Nanobody mutations at the interface with a plasmid stabilization protein

The target is a bacterial plasmid stabilization protein: MTIKPVIQRDQAVRDVEHAIDYYLDEGAAQAASDLIDALQAAYRLIGQHPGIGSPRYGYELDIPGLRGRALGHFSYPVLYLERADHIDVLRVLHQRRDLPELLRNLDQD

The starting nanobody, numbered sequentially along its chain, is: QLQLVESGGGLVQAGGSMRLSCAASRNIEFYEMGWHRQAPGKQRELVAKIEGDSTYYADSVKGRFTISRDNTKNTVYLQMNSLKVEDTAVYYCAAYLDVLEITYWGQGTQVTVSS

Structure prediction before any mutation:
Amino acid sequence: MTIKPVIQRDQAVRDVEHAIDYYLDEGAAQAASDLIDALQAAYRLIGQHPGIGSPRYGYELDIPGLRGRALGHFSYPVLYLERADHIDVLRVLHQRRDLPELLRNLDQD
Amino acid sequence: QLQLVESGGGLVQAGGSMRLSCAASRNIEFYEMGWHRQAPGKQRELVAKIEGDSTYYADSVKGRFTISRDNTKNTVYLQMNSLKVEDTAVYYCAAYLDVLEITYWGQGTQVTVSS
């Protein structure tokens, strides 16, 4: 019933910029366009249904309440927290390339 | 990160023409591209914008200015005809991506129209 606005952290914005650059550098302009569309659709859905993302990312990253939602068939989950009045998007990371590195860095800390 | 560099500004007499260029560091196809201007002592204002094939112009420049883009060169242009002294301003190229709610700005190019 209540739709929460989606607010992106600076790092999440940079993550998406990086993903767009990756596809453009590969000559895959349509994939970059599809990623953007999938992101818009995911943000809309998460704002409407904050609990739809998987809680497994919260367990894996040791961040209570963190959820992840896939971008269609792309391997880039949107990692977010539900706040009282908004959705807090922390990262948009590639599952195979970026998430393992993030997990390794957390273990070292 | 997307970087924008304007060029083509300078001094021109009223009634004259000038073309501004905005070179982007990467593909601009997915952005809403635009030109803004700021005259001394005034607020920055939108002049023209283009998204896909759709264009918009401020009333003050309609019929005189034309925005266009060449995606193969990652470049946006502003053709300015029938220039007036009141067109004197620093002109800024902008790129907007709605899903991220972010605007990238160039450093600006001075346009001076003398009578």
């Amino acid at each position: 019933m209540t739709i929460k606005p989606v607010i992106q952290r600076d790092q999440a914005v940079r993550d998406v910029e990086h993903a767009i650059d990756y596809y453009l550098d590969e000559g895959a302009a349509q994939a970059a366009s599809d990623l953007i569309d999938a992101l818009q659709a995911a943000y809309r859905l998460i704002g409407q249904h904050p609990g739809i993302g998987s809680p497994r990312y919260g367990y894996e990253l040791d961040i209570p309440g963190l959820r992840g939602r896939a971008l269609g068939h792309f391997s880039y989950p949107v990692l977010y927290l539900e706040r009282a009045d908004h959705i807090d998007v922390l990262r948009v990371l590639h599952q195979r390339r970026d998430l393992p590195e993030l997990l390794r860095n957390l273990d070292q800390d | 990160q997307l970087q924008l560099v304007e060029s083509g500004g300078g001094l021109v007499q009223a009634g004259g023409s000038m073309r501004l260029s905005c070179a982007a560091s990467r593909n601009i196809e997915f952005y809403e591209m635009g030109w803004h201007r700021q005259a001394p002592g005034k607020q920055r204002e939108l002049v023209a914008k283009i998204e896909g094939d759709s264009t918009y112009y401020a009333d003050s420049v309609k019929g005189r200015f034309t925005i266009s883009r060449d995606n193969t060169k990652n470049t946006v242009y502003l053709q300015m005809n029938s220039l007036k002294v009141e067109d004197t301003a620093v002109y800024y190229c902008a790129a907007y991506l709605d899903v991220l709610e972010i605007t990238y700005w160039g450093q600006g190019t001075q346009v001076t129209v003398s009578s």

All structures and binding changes described here are computed predictions, not experimental observations.

Imagine a binder that differs from the starting design, the first parent, only by p.Phe30Tyr + p.Tyr104Trp. How would its affinity compare?

Prediction: Far lower. In the parent, Phe30 of the binder's CDR1 loop lies against target Leu24, Ala32, Ser33 and Ile36, while Tyr104 of CDR3 touches and hydrogen-bonds to target Glu17. The mutant cannot be placed reliably on the target. A hydroxyl may suit the largely nonpolar patch poorly, and tryptophan lacks tyrosine's hydroxyl for Glu17, but the two effects cannot be separated.

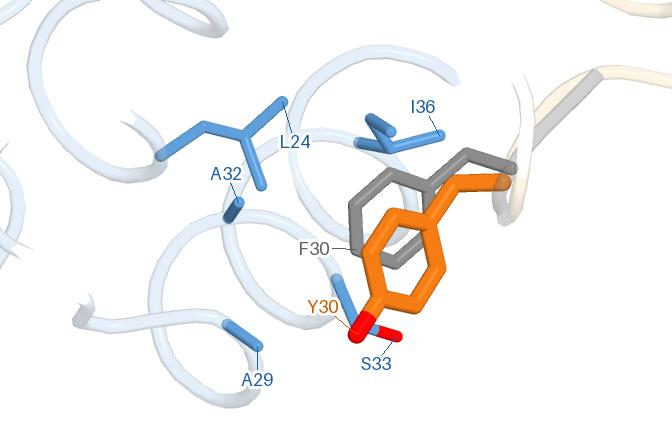
The p.Phe30Tyr site, with the old side chain in gray, the new one in orange, and target Leu24, Ala32, Ser33 and Ile36 in blue. Dashes in these pictures mark polar contacts in a single prediction; the discussion ignores those that don't recur across predictions.

Is the effect of p.Leu100Ser + p.Ile102Asn on affinity positive, negative or null?

Prediction: Strongly negative. In the parent's CDR3, Leu100 rests on target Val13 and Val16, and Ile102 grazes target Val13 and Glu17. No dependable binding arrangement emerges for the mutant. Putting polar groups beside the valines plausibly costs hydrophobic contact, though either mutation could be responsible.

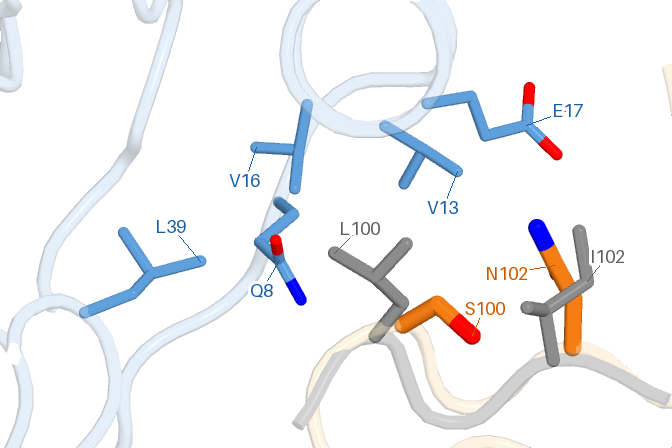
The p.Leu100Ser + p.Ile102Asn mutant overlaid on the parent's pose, near target Val13, Val16 and Glu17.

Is it true that p.Phe30Tyr + p.Leu100Met would leave binding unaffected?

Prediction: No, binding would drop sharply. The mutations alter the binder's contacts with two nonpolar target patches, one around Leu24 and Ile36 and one at Val13 and Val16, and the mutant's position becomes uncertain. Both mutants carrying Tyr30 fare badly, which casts suspicion on its hydroxyl, but neither tests it alone.

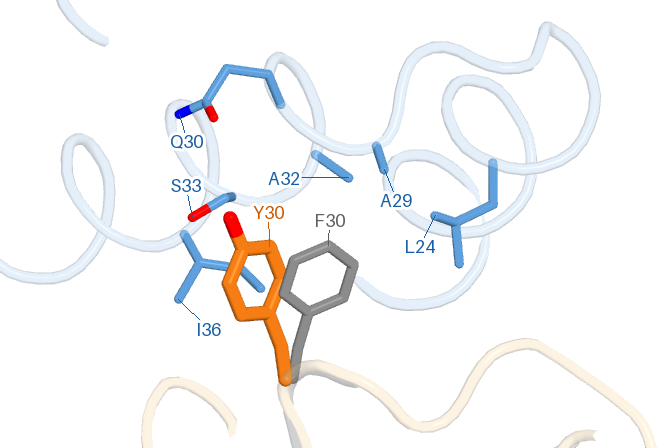
The p.Phe30Tyr site, with the mutant overlaid on the parent's pose beside target Leu24, Ala32, Ser33 and Ile36.

Can p.Asn27Arg be regarded as beneficial for engaging the target?

Prediction: Yes, it is beneficial. Asn27 in CDR1 leans on target Leu24. Arginine keeps that contact and adds a salt bridge to target Asp25, a likely source of the gain. Elsewhere, binder Arg26 trades its packing against target Asp21 for packing and a salt bridge with Glu17, which binder Tyr104 no longer lies against. The backbone of binder Leu100 also gains a hydrogen bond to target Gln8. This mutant becomes the parent.

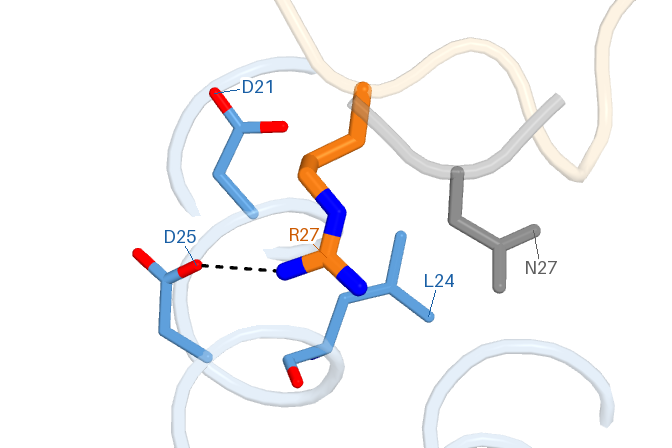
The p.Asn27Arg site with target Asp21, Leu24 and Asp25.

Would p.Phe30Thr help or hurt the interaction?

Prediction: It would hurt. The parent's Phe30 spans target Ile20, Leu24, Ala32, Ser33 and Ile36, whereas threonine reaches only Ile20 and Ile36. The smaller side chain seems unable to cover this broad helical surface.

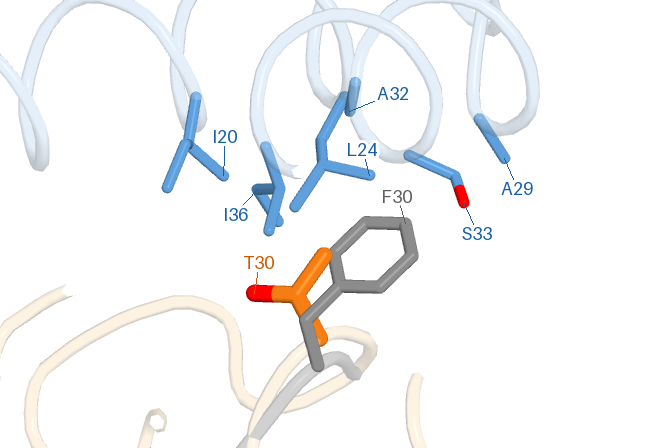
The p.Phe30Thr site with target Ile20, Leu24, Ala32, Ser33 and Ile36.

Could p.Leu100Tyr weaken the interaction?

Prediction: Yes, it likely weakens it greatly. Binder Leu100 sits on target Val13 and Val16, with its backbone hydrogen-bonded to target Gln8. With tyrosine there, no convincing complex forms in the model. The long, rigid ring may be too bulky for the space that leucine occupies.

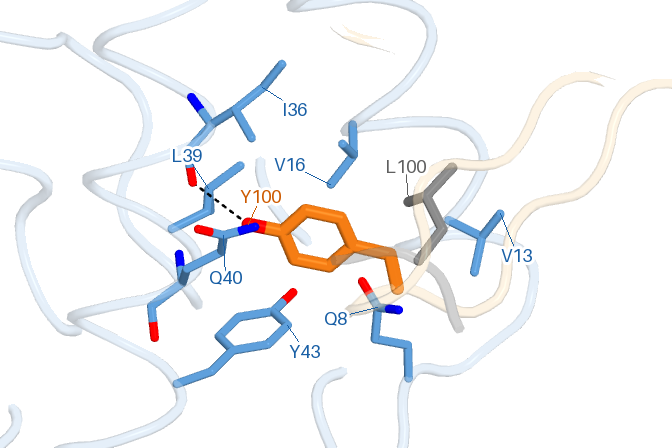
The p.Leu100Tyr site with target Gln8, Val13, Val16 and their neighbors.

Imagine a binder that differs from the parent only by p.Leu97Thr. How would its affinity compare?

Prediction: Far lower. Leu97 in CDR3 only brushes target Ile20, yet the mutant has no well-defined placement. So slight a contact does not explain the loss; leucine may help hold the loop in shape.

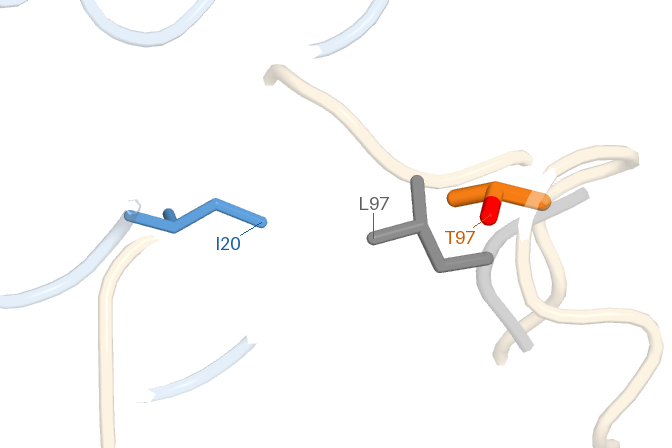
The p.Leu97Thr site with target Ile20.

Is the effect of p.Asp98Thr on affinity positive, negative or null?

Prediction: Strongly negative. Binder Asp98 makes only marginal contact with target Gln40, and the mutant cannot be positioned with confidence. The contacts again leave the result unexplained, although aspartate often stabilizes turns by hydrogen-bonding to nearby backbone and might do so in CDR3.

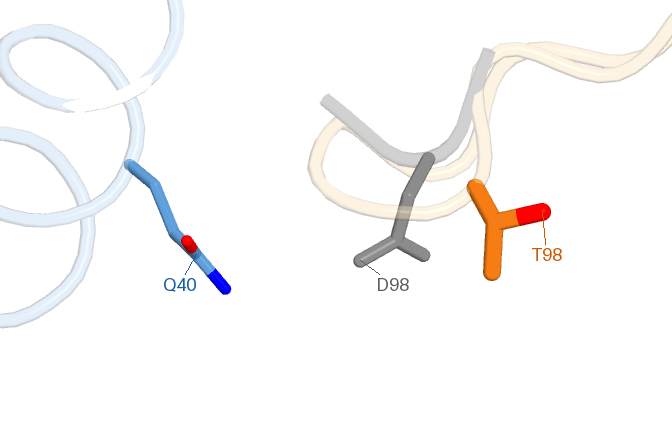
The p.Asp98Thr site with target Gln40.

Is it true that p.Ile102Arg would leave binding unaffected?

Prediction: No, binding would rise. The parent's Ile102 rests against target Val13. Arginine preserves this contact while adding a salt bridge to target Asp10 and a hydrogen bond to the backbone of target Gln8. Its hydrocarbon stem apparently stands in for isoleucine while its charged tip reaches new partners. This mutant becomes the parent.

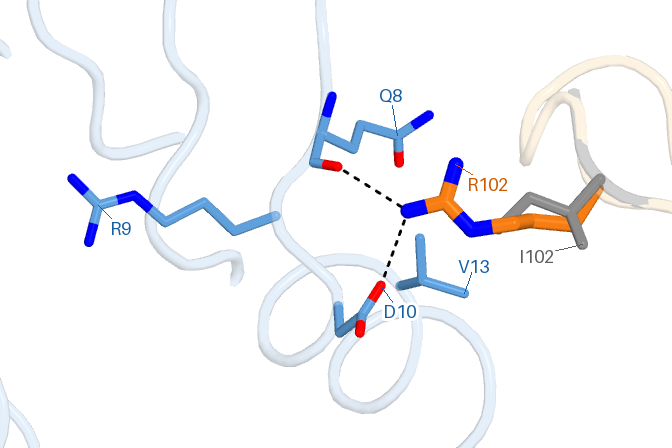
The p.Ile102Arg site with target Gln8, Arg9, Asp10 and Val13.

Can p.Arg102Lys be regarded as beneficial for engaging the target?

Prediction: No, it is detrimental. Lysine only just reaches target Asp10, and the salt bridge goes, along with the contacts to target Gln8 and Val13. Positive charge alone appears insufficient here, where arginine's greater reach and broad guanidinium group can serve several partners at once.

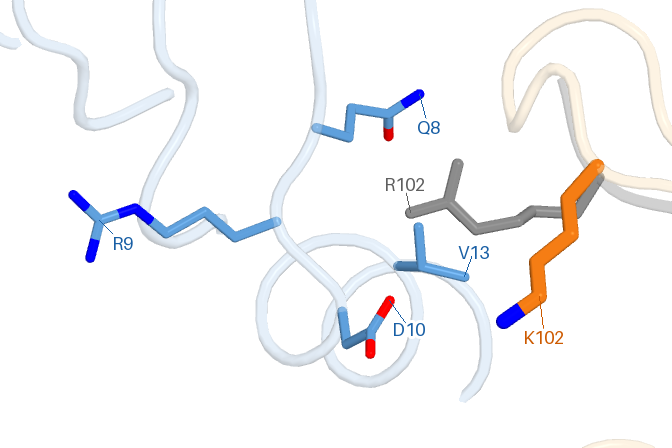
The p.Arg102Lys site with target Gln8, Arg9, Asp10 and Val13.

Would p.Val99Phe + p.Tyr104Asn help or hurt the interaction?

Prediction: It would hurt badly. Binder Val99 nestles among target Ile36, Leu39, Gln40 and Tyr43 and makes a backbone hydrogen bond to target Gln8, while binder Tyr104 bonds to target Glu17. The mutant finds no reliable fit. Phenylalanine may overfill the pocket and asparagine may fall short of Glu17, but their shares in the loss are unknown.

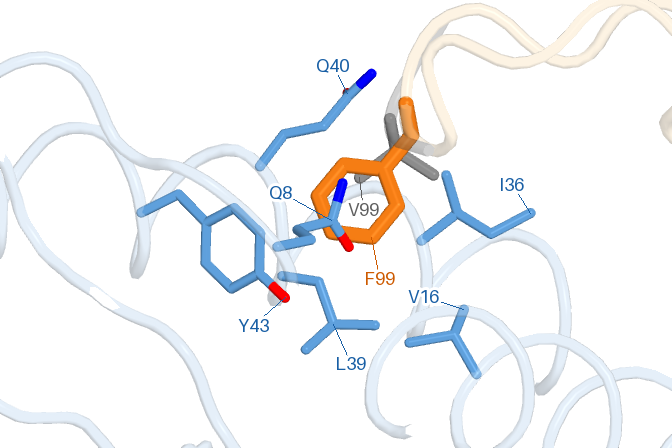
The p.Val99Phe site with target Gln8, Ile36, Leu39, Gln40 and Tyr43.

Could p.Tyr31His weaken the interaction?

Prediction: Yes, and probably by a great deal. Tyr31 in CDR1 has only a glancing contact with target Glu17, yet histidine leaves the binding arrangement uncertain. The direct contact cannot account for this, so the tyrosine may instead support the binder's own loops.

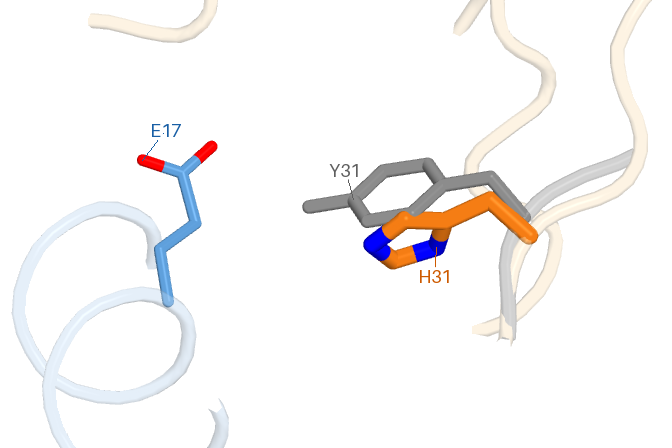
The p.Tyr31His mutant overlaid on the parent's pose, beside target Glu17.

Imagine a binder that differs from the parent only by p.Arg27Asn. How would its affinity compare?

Prediction: Lower. Asparagine still touches target Leu24 but loses arginine's hydrogen bond to that residue's backbone and its salt bridge to target Asp25. Binder Leu100 also gains contact with target Glu17, and binder Val99 loses contact with target Ile36. The reversal supports the idea that position 27 benefits from a long, positively charged side chain.

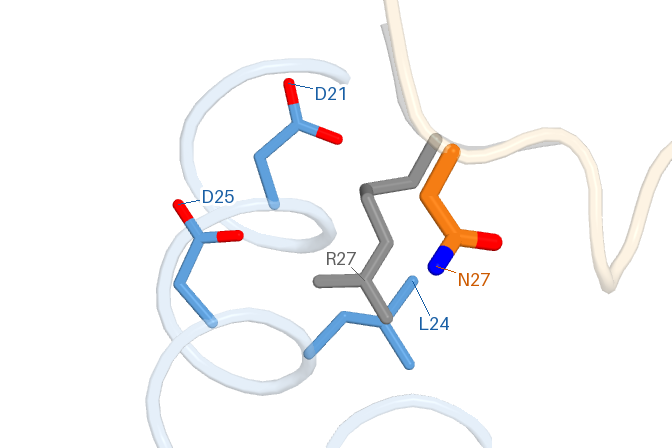
The p.Arg27Asn site with target Asp21, Leu24 and Asp25.

Is the effect of p.Tyr96Arg + p.Val99Leu on affinity positive, negative or null?

Prediction: Positive. Binder position 96 has no consistent target contact before or after. Leu99 keeps valine's backbone bond to target Gln8 and its packing against Ile36, Leu39, Gln40 and Tyr43, while binder Leu100 gains contact with target Glu17. Leucine may fill the pocket more snugly, but Arg96 could act indirectly, so the credit belongs to the pair. Both mutations pass into the new parent.

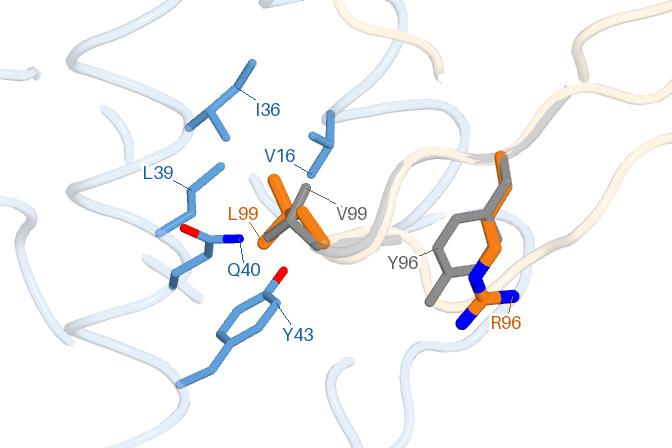
The p.Tyr96Arg + p.Val99Leu mutant with target Val16, Ile36, Leu39, Gln40 and Tyr43.

Is it true that p.Glu101Ile would leave binding unaffected?

Prediction: No, binding would drop. At this CDR3 position, glutamate and isoleucine both merely skim target Val6 and Gln8, so the contacts offer no explanation. A branched, nonpolar side chain may suit this part of the loop less well than a polar one.

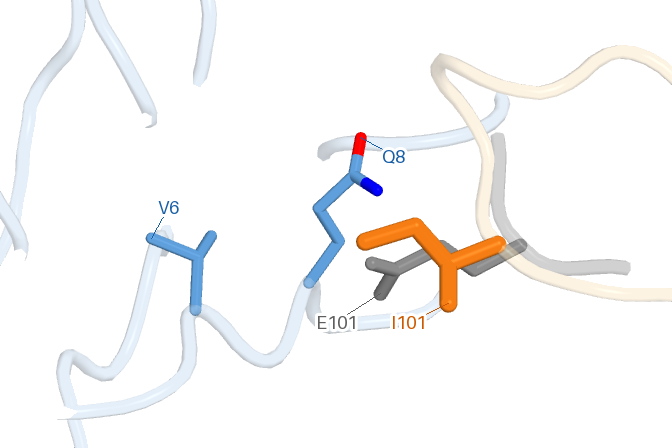
The p.Glu101Ile site with target Val6 and Gln8.

Can p.Arg26Lys be regarded as beneficial for engaging the target?

Prediction: No, it is detrimental. Arg26 in CDR1 forms salt bridges with target Glu17 and Asp21, lies against Glu17 and His18, and hydrogen-bonds to His18. Lysine touches and pairs with Asp21 alone. As at binder position 102, an amino group seems unable to sustain arginine's network.

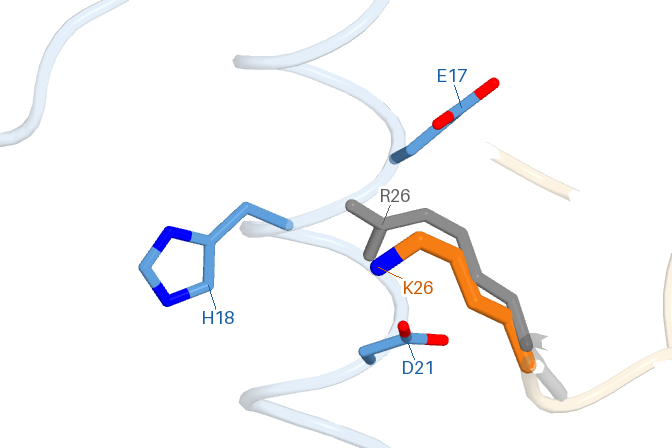
The p.Arg26Lys site with target Glu17, His18 and Asp21.

Would p.Glu101His help or hurt the interaction?

Prediction: Neither, really. Like glutamate, histidine has only faint contact with target Val6 and Gln8, though binder Arg102 now also packs against target Asp10. Taken with the isoleucine result, this suggests that polarity matters more here than negative charge. The parent keeps Glu101.

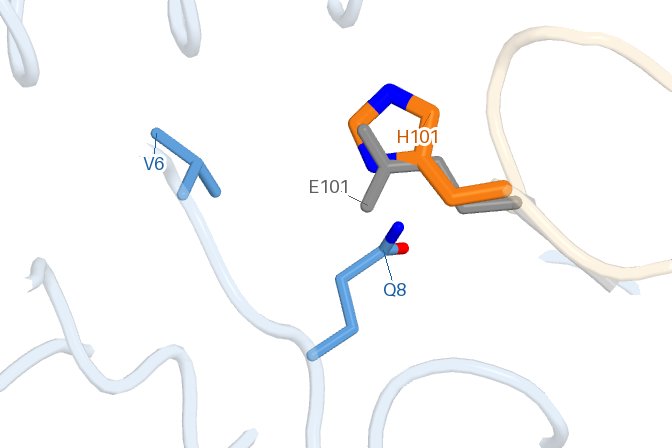
The p.Glu101His site with target Val6 and Gln8.

Could p.Leu100Val weaken the interaction?

Prediction: Unlikely; it should stay similar. Valine still covers target Val13 and Val16 but gives up Glu17, which binder Tyr31 now touches and hydrogen-bonds to. Binder Leu99 gains contact with target Val16, while binder Arg26 loses its hydrogen bond to target His18. These shifts appear to balance, and the parent keeps Leu100.

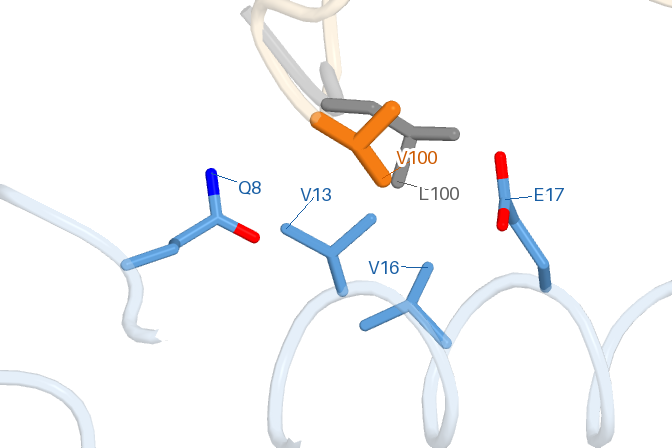
The p.Leu100Val site with target Gln8, Val13, Val16 and Glu17.

Imagine a binder that differs from the parent only by p.Tyr31Asn. How would its affinity compare?

Prediction: Far lower. The binder sits differently on the target, with Asn31 lightly touching target Gln40, whereas Tyr31 grazes target Glu17. As with histidine, the loss is out of proportion to the contact, suggesting that tyrosine helps maintain the shape of the binding surface.

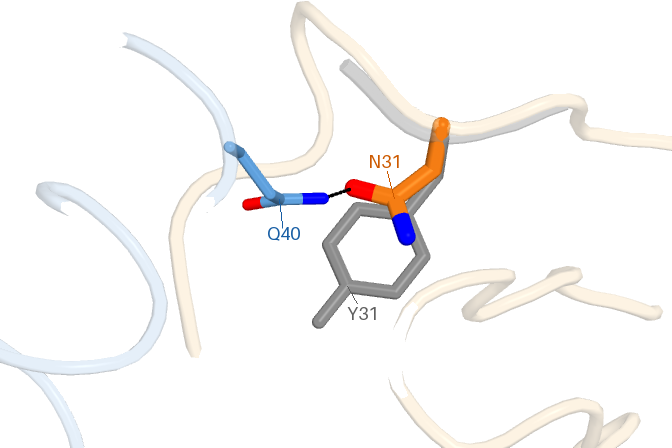
The p.Tyr31Asn site beside target Gln40, with the parent overlaid on the mutant's pose.

The best design overall carries p.Asn27Arg + p.Tyr96Arg + p.Val99Leu + p.Ile102Arg. It is predicted to bind far better than the starting nanobody, and its interface is modelled with moderate confidence. Its sequence is: QLQLVESGGGLVQAGGSMRLSCAASRRIEFYEMGWHRQAPGKQRELVAKIEGDSTYYADSVKGRFTISRDNTKNTVYLQMNSLKVEDTAVYYCAARLDLLERTYWGQGTQVTVSS

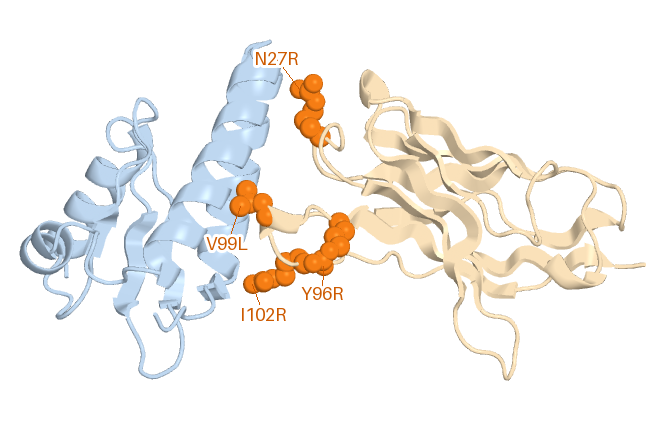
The whole final complex, with the target in pale blue, the binder in pale orange and the side chains that differ from the start as orange spheres.

Against this target, the predictions favor a nonpolar core flanked by arginines. In the core, binder Phe30 covers the target patch around Ile20, Leu24 and Ile36. Position 99 suits an aliphatic residue beside target Leu39 and Tyr43, with leucine favored in combination with Arg96, and position 100 takes leucine or valine against target Val13 and Val16. Around the core, binder Arg26 pairs with target Glu17 and Asp21, Arg27 with target Asp25, and Arg102 with target Asp10, while Tyr104 hydrogen-bonds to target Glu17.

The predictions also favor keeping binder Tyr31, Leu97 and Asp98, despite their slight contacts, and a polar residue at 101. They disfavor lysine at 26 or 102, asparagine at 27, threonine at 30 and tyrosine at 100. Tyrosine at 30, phenylalanine at 99, serine or methionine at 100, asparagine at 102 and replacements for Tyr104 also look risky, though that evidence comes only from double mutants.